Researcher: The target is a Rib/alpha-like domain-containing protein from Bacilli, possibly a single domain of it, and the binder is a nanobody, numbered sequentially.

Target: TPNVEDETVDFGGKVDLTDNVTNLGDLPSGTTVTDVTKTPIDTTQPGDYTGTIEVTYPDGSKETIDVPVHVVDNR

Starting binder: QVQLVESGGGLVQAGGSLRLSCAASGFTIDYSVVHWYRQAPGKEREWVAAINVLYGTTHYADSVKGRFTISRDNAKNTVYLQMNSLKPEDTAVYYCNVDDAEYGSPSADYWGQGTQVTVSA

Predicted starting complex, target first:
């Protein structure tokens, strides 16, 4: 089971959701994570958003996980 | 290698105008947020403006609203800061910046060398 932490992004920063799976090393070998968020988050608009990742397991099964994304106004 | 290079600074009288350029190489700005900051001697760095190049959305510090305009030219991989109605208080070194901290690159932030803007009374 993937553990996914919230993503906090500075004003204007880049969102990288694929490094928020904190237990990736405990998942089956060959598991991959991709960012499948349909609408890229505009990090110049502070607020709370939802990104989406897709975890693909070695047997071909997939799951999607919503990742809360917090854009901070710290310019 | 990623590089940002500012240009267009100089000496100008109050009320005048300058256009700064931030030319990027080693990556495309198309999906970046590009910031302008400035720093006067003895003061903390101050955020000035930003553009989300993908969406074209722009934001400005209150101190420059209505006087400065940020824009981009994706074909030239360059962001501009048009500075009008300049005041002595705008005197500073101006830097462009792309924050890449969440991407996993070796460098979290990319900054240019800066370009000096001096506004005489």
């Amino acid at each position: 089971t993937p553990n996914v932490e919230d993503e906090t992004v500075d004003f204007g920063g880049k969102v990288d959701l694929t490094d928020n799976v904190t237990n990736l090393g405990d998942l089956p070998s060959g598991t991959t994570v991709t960012d499948v968020t349909k609408t890229p988050i505009d990090t110049t608009q502070p607020g709370d958003y939802t990104g989406t990742i897709e975890v693909t397991y070695p047997d071909g099964s997939k799951e999607t996980i919503d990742v809360p994304v917090h854009v901070v106004d710290n310019r | 290698q990623v590089q940002l290079v500012e240009s267009g600074g100089g000496l100008v009288q109050a009320g005048g105008s300058l256009r700064l350029s931030c030319a990027a190489s080693g990556f495309t700005i198309d999906y970046s947020v590009v910031h302008w900051y400035r720093q006067a001697p003895g003061k903390e760095r101050e955020w000035v403006a930003a553009i989300n190049v993908l969406y074209g959305t722009t934001h400005y510090a209150d101190s420059v609203k209505g006087r400065f305009t940020i824009s981009r030219d994706n074909a030239k991989n360059t962001v501009y800061l048009q500075m009008n109605s300049l005041k002595p208080e705008d005197t500073a070194v101006y830097y462009c910046n792309v924050d890449d901290a969440e991407y996993g690159s070796p460098s979290a932030d990319y900054w240019g060398q800066g370009t000096q803007v001096t506004v005489s009374a």

Where is the site?

Modeller: Mainly on target loops around F11–V15 and T39–Q45. All structures and outcomes here are computed, and no affinity is measured.

Researcher: The first step is T57->S/D99->Y, in the binder's CDR2 and CDR3. The start has no reliable pose, so their contacts are unknown. Is binding preserved, improved or reduced?

Modeller: Improved, in the prediction, making this the running best. S57 hydrogen-bonds to target D42 and T44, while Y99 grazes F11 through K14. Either mutation could be responsible.

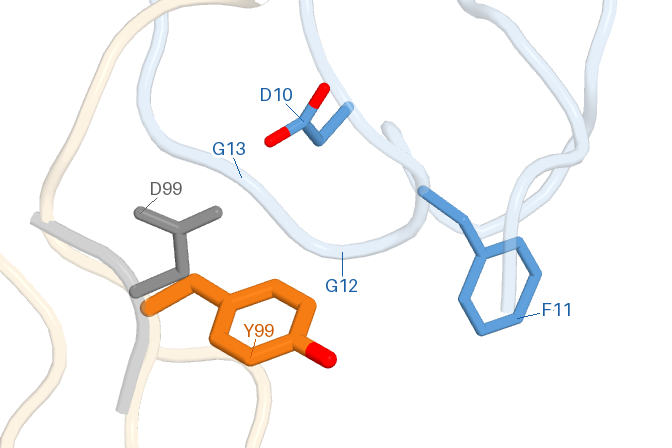
D99->Y near target F11, G12 and G13, with the old side chain gray, the new orange and the target blue. In every panel, a dashed line is a polar contact in that particular model; the description keeps to bonds found in a majority of the models.

Researcher: V33 in CDR1 rests against target G12 and T44, and G104 in CDR3 brushes D10. True or false: V33->S/G104->T would cost binding.

Modeller: True, predicted binding falls sharply, and no dependable pose remains. Lost hydrophobic packing or a stiffer loop might explain it.

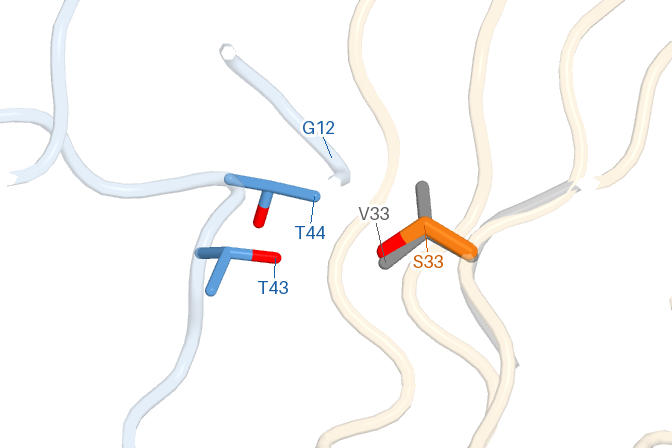
V33->S on the earlier pose, with target G12, T43 and T44.

Researcher: Y99 only skims the target. Is Y99->N affinity-enhancing, affinity-reducing or neutral?

Modeller: Neutral, as modelled. Asparagine still brushes G12 through K14, so the ring seems dispensable here. The running best keeps tyrosine.

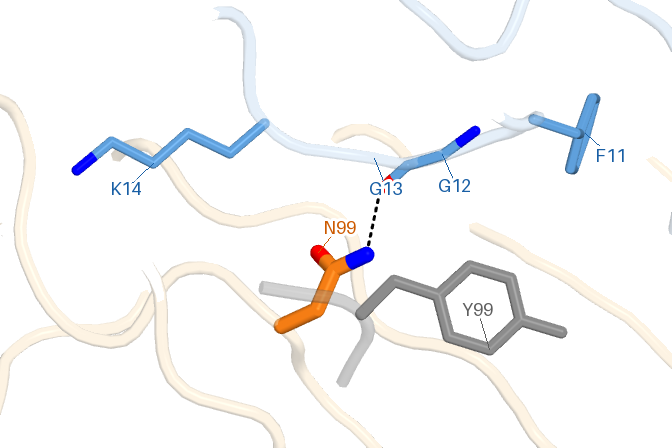
Y99->N beside target F11 through K14.

Researcher: N52 in CDR2 lies against target D42 and hydrogen-bonds to it. What does N52->K do to binding?

Modeller: Predicted binding is greatly reduced, and the pose becomes uncertain. Despite its complementary charge, lysine is probably too long to replace that close hydrogen bond.

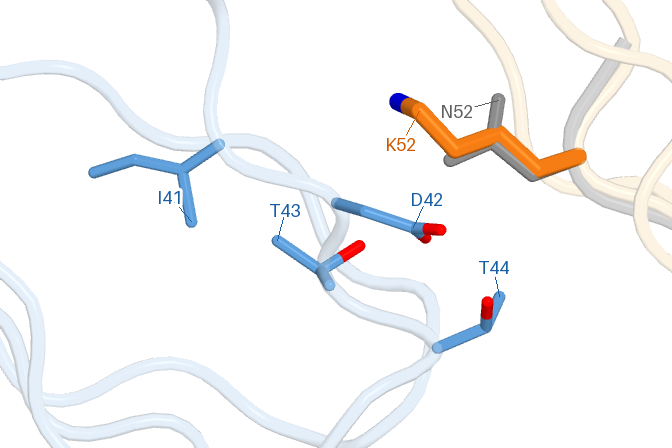
N52->K on the earlier pose, with target I41 through T44.

Researcher: Back to G104, lightly touching target D10. Would G104->M alone cost binding?

Modeller: Yes, the prediction loses binding and a reliable pose. Both variants replacing this glycine suffer, suggesting the loop needs its flexibility or small size.

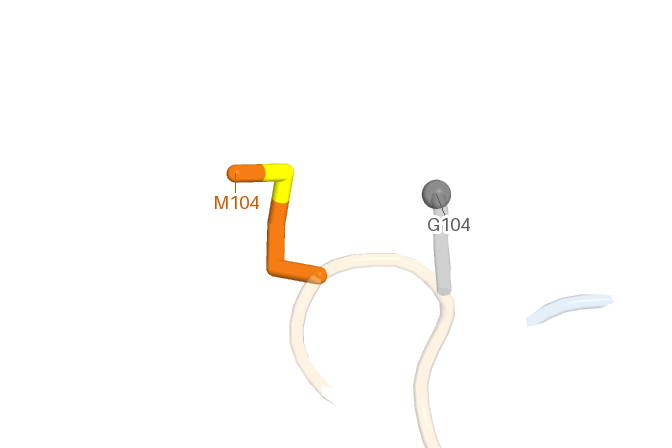
G104->M on the earlier pose, with no target residue close enough to draw.

Researcher: In CDR3, D100 forms a salt bridge with target K14. Y103 makes a backbone hydrogen bond with T8 and lies against T8, V9 and V72. How would you classify D100->Y/Y103->R?

Modeller: Affinity-reducing in the model, with no trustworthy pose. It removes both a charge pair and aromatic packing, and either could matter.

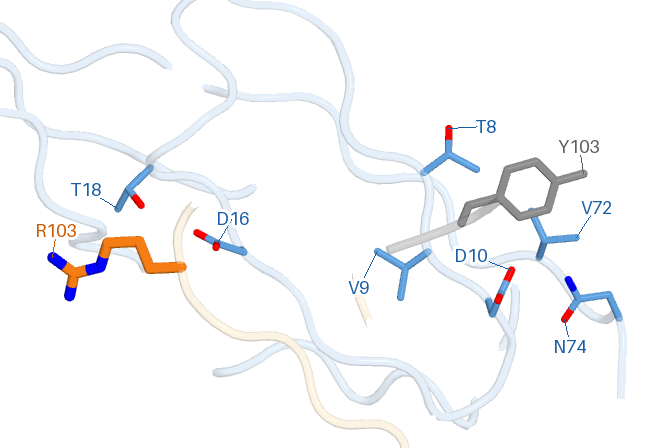
Y103->R on the earlier pose, near target T8, V9 and V72.

Researcher: Y55 in CDR2 covers target P40 and D42 and hydrogen-bonds to the P40 backbone. Does Y55->G preserve, improve or reduce binding?

Modeller: It greatly reduces predicted binding, leaving the pose unresolved. Glycine offers neither a ring to lay against proline nor a hydroxyl, which likely explains the loss.

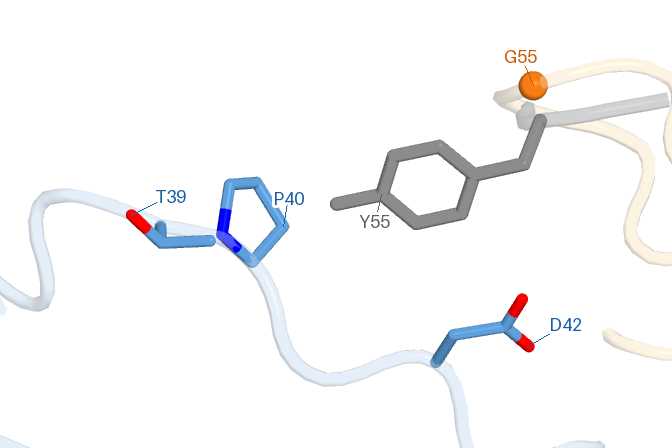
Y55->G beside target T39, P40 and D42.

Researcher: Y103 still contacts target T8, V9 and V72. True or false: Y103->F would cost binding.

Modeller: False, predicted binding is retained, although F103 has no consistent contact. Those interactions appear nonessential. Tyrosine stays.

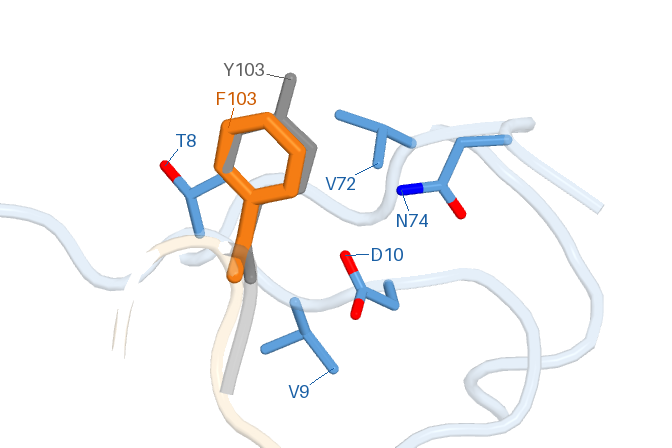
Y103->F near target T8, V9 and V72.

Researcher: E102 in CDR3 touches target E7 and sits near the like charges of E7, D16 and D19. Which class is E102->R?

Modeller: Neutral, by prediction, so it is not kept. R102 and D100 make backbone hydrogen bonds to target K14, S105 also bonds to K14, and Y103 meets D35. CDR3 seems to rearrange without net benefit.

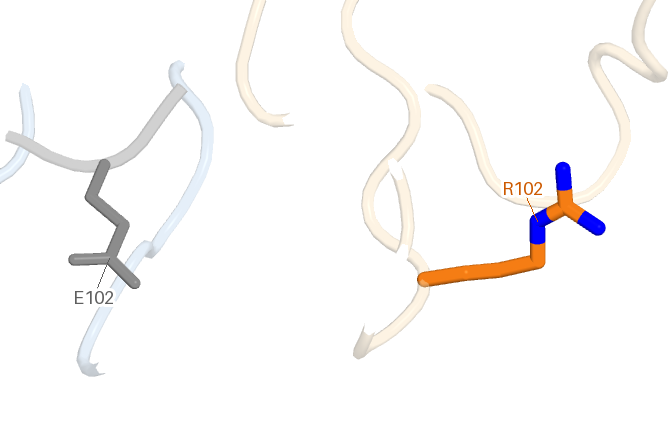
E102->R with the old binder on the new pose and no target residue close enough to draw.

Researcher: H59 in CDR2 contacts target F11 and hydrogen-bonds to T44, while D100 pairs with K14. How does binding fare with H59->D/D100->W?

Modeller: Predicted binding is reduced, with no convincing pose. Aspartate may pack poorly on F11, and tryptophan cannot form the salt bridge, but their effects are inseparable.

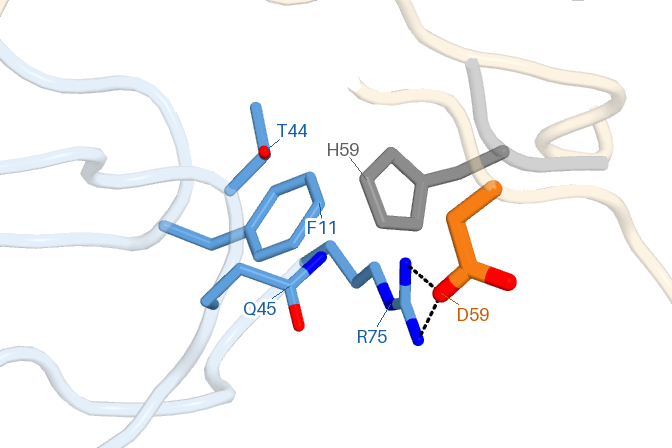
H59->D beside target F11, T44, Q45 and R75.

Researcher: A101 in CDR3 just reaches target G13 and K14. Would A101->Q cost binding?

Modeller: No, it brings a large predicted gain and becomes the running best. Q101 hydrogen-bonds to the G13 backbone and lies against K14. Y99 now packs against K14 too, and D100 and E102 make backbone bonds to it. The longer polar side chain plausibly anchors the loop.

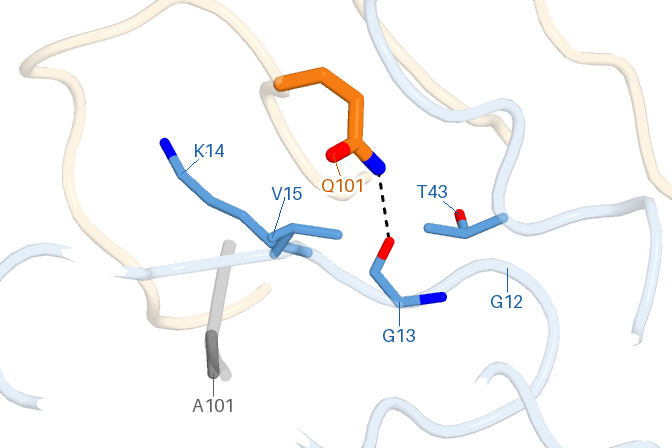
A101->Q near target G13 and K14, with the old binder on the new pose.

Researcher: D100 and S105 now both make backbone hydrogen bonds to target K14, and S105 adds another bond to it. Classify D100->S/S105->T.

Modeller: Affinity-reducing, as computed. S100 hardly reaches K14, and T105 keeps only the backbone bond. E102 loses its K14 bond and Y103 leaves D35, suggesting the loop's contacts depend on one another.

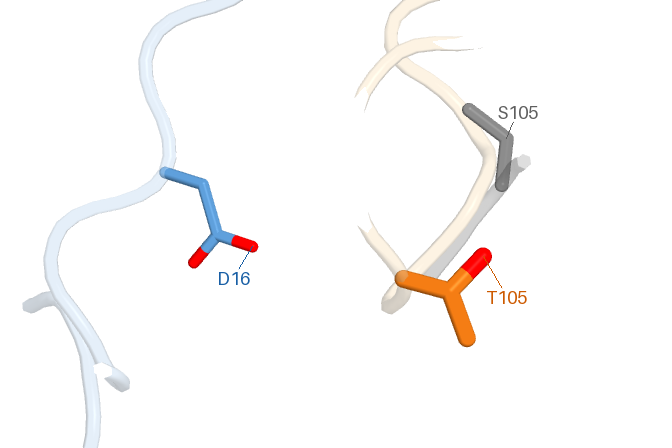
S105->T near target D16, with the old binder on the new pose.

Researcher: E102 has its backbone bond to target K14, and S107 in CDR3 hydrogen-bonds to D16. Is binding preserved, improved or reduced by E102->R/S107->I?

Modeller: Improved, in the prediction, giving a new running best. R102 keeps the bond, I107 has no lasting contact, and Y103 gains T18. Yet Y99 leaves G12, Q101 stops packing on K14, and S105 loses one K14 bond. The contacts don't explain the gain. Less negative charge might suit this acidic target, but E102->R alone is neutral on the earlier background.

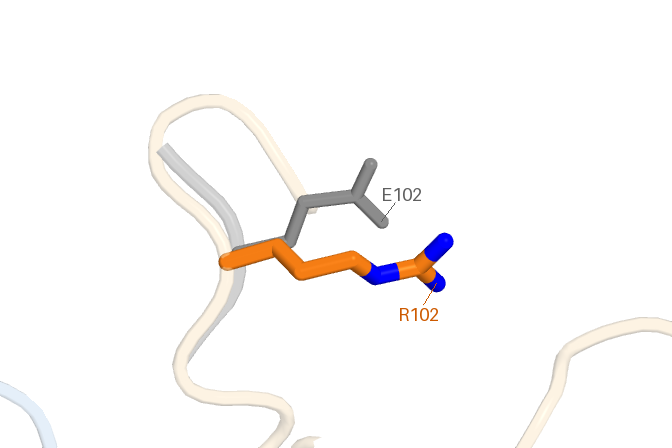
E102->R, with no target residue close enough to draw.

Researcher: Y55 holds target P40 and D42, and S105 keeps its backbone bond to K14. True or false: Y55->P/S105->A would cost binding.

Modeller: True, predicted binding is lost. A105 keeps the bond and CDR3 gains some contacts, but P55 only grazes D42. N52 and S57 lose contacts with D42, and L54 with P40. As with glycine, removing tyrosine probably loosens CDR2, though this step doesn't isolate it.

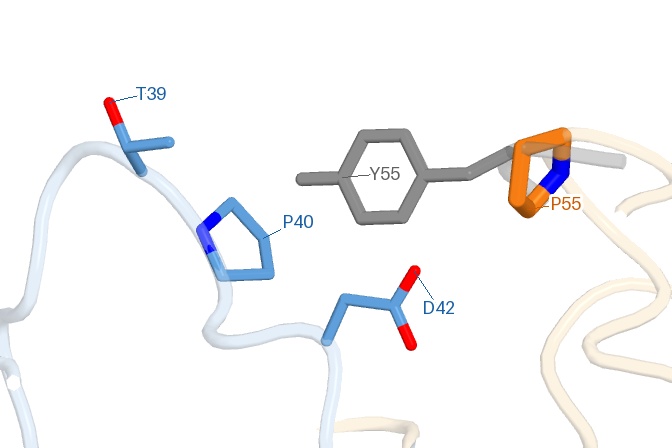
Y55->P beside target T39, P40 and D42.

Researcher: H35 in CDR1 sits against target F11 and G12 and hydrogen-bonds to the G12 backbone. S105 still bonds to K14. Where does H35->F/S105->L fall?

Modeller: It is predicted to be strongly affinity-reducing, with no settled pose. Phenylalanine cannot make histidine's hydrogen bond, and leucine may crowd CDR3.

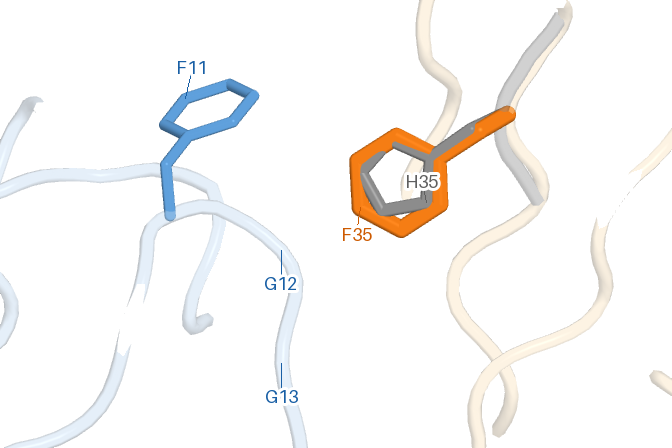
H35->F on the earlier pose, with target F11, G12 and G13.

Researcher: Y99 now lies against target G13 and K14, with S105 unchanged. What happens to binding with Y99->D/S105->E?

Modeller: It is greatly reduced in the model. D99 packs only against G13, E105 keeps the backbone bond, and H35 loses its bond to G12. Added negative charge may be unwelcome, since uncharged asparagine at 99 is tolerated on an earlier background.

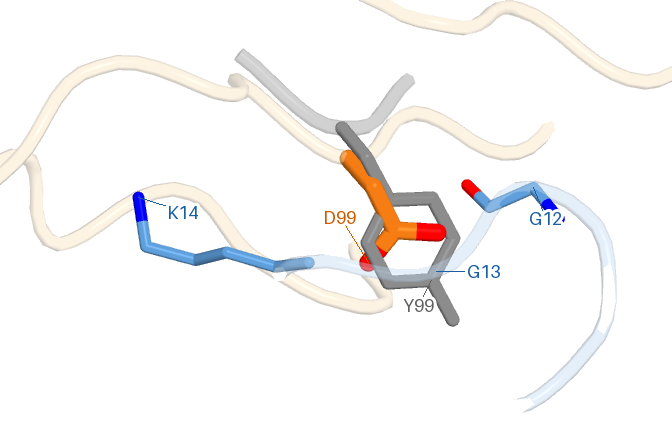
Y99->D beside target G12, G13 and K14.

Researcher: S32 in CDR1 has no regular target contact. Would S32->A cost binding?

Modeller: No, predicted binding is retained. Alanine makes no regular contact either, so the hydroxyl seems unimportant. Serine stays.

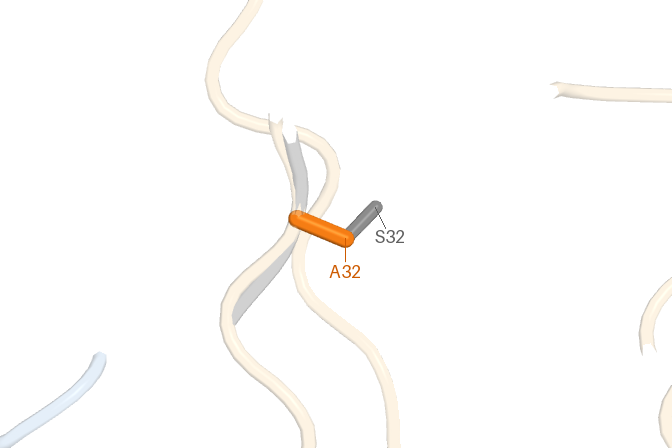
S32->A, with no target residue close enough to draw.

Researcher: Which design is best overall?

Modeller: The one carrying T57->S/D99->Y/A101->Q/E102->R/S107->I, with a confident modelled interface and far better predicted binding than the start.

Final binder: QVQLVESGGGLVQAGGSLRLSCAASGFTIDYSVVHWYRQAPGKEREWVAAINVLYGSTHYADSVKGRFTISRDNAKNTVYLQMNSLKPEDTAVYYCNVYDQRYGSPIADYWGQGTQVTVSA

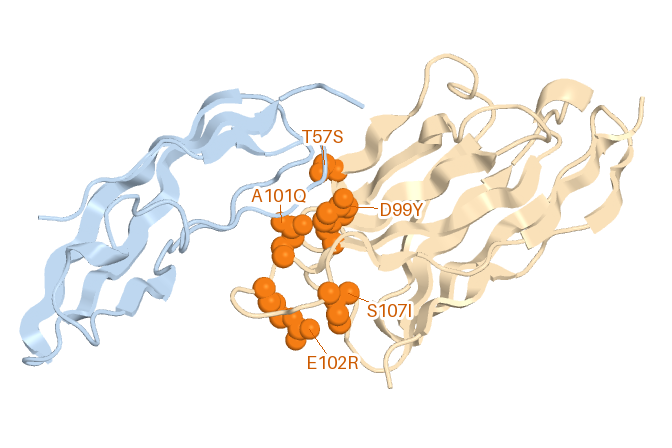
The final complex, target pale blue and binder pale orange, with mutated side chains as orange spheres.

Researcher: What does this target want from a binder?

Modeller: The predictions favor short polar side chains at binder positions 52 and 57 for target D42 and T44, and tyrosine at 55 against P40. Around target F11, G12 and T44 they retain V33, W47, H35 and H59, the histidines supplying both packing and hydrogen bonds. In CDR3 they favor glutamine at 101 reaching the G13 backbone, with D100, R102 and S105 making backbone bonds to K14.

They disfavor lysine at 52, losing the ring at 55 and enlarging G104. On weaker evidence from paired mutations, they also disfavor replacing D100, S105 or either histidine, and adding acidic residues to CDR3.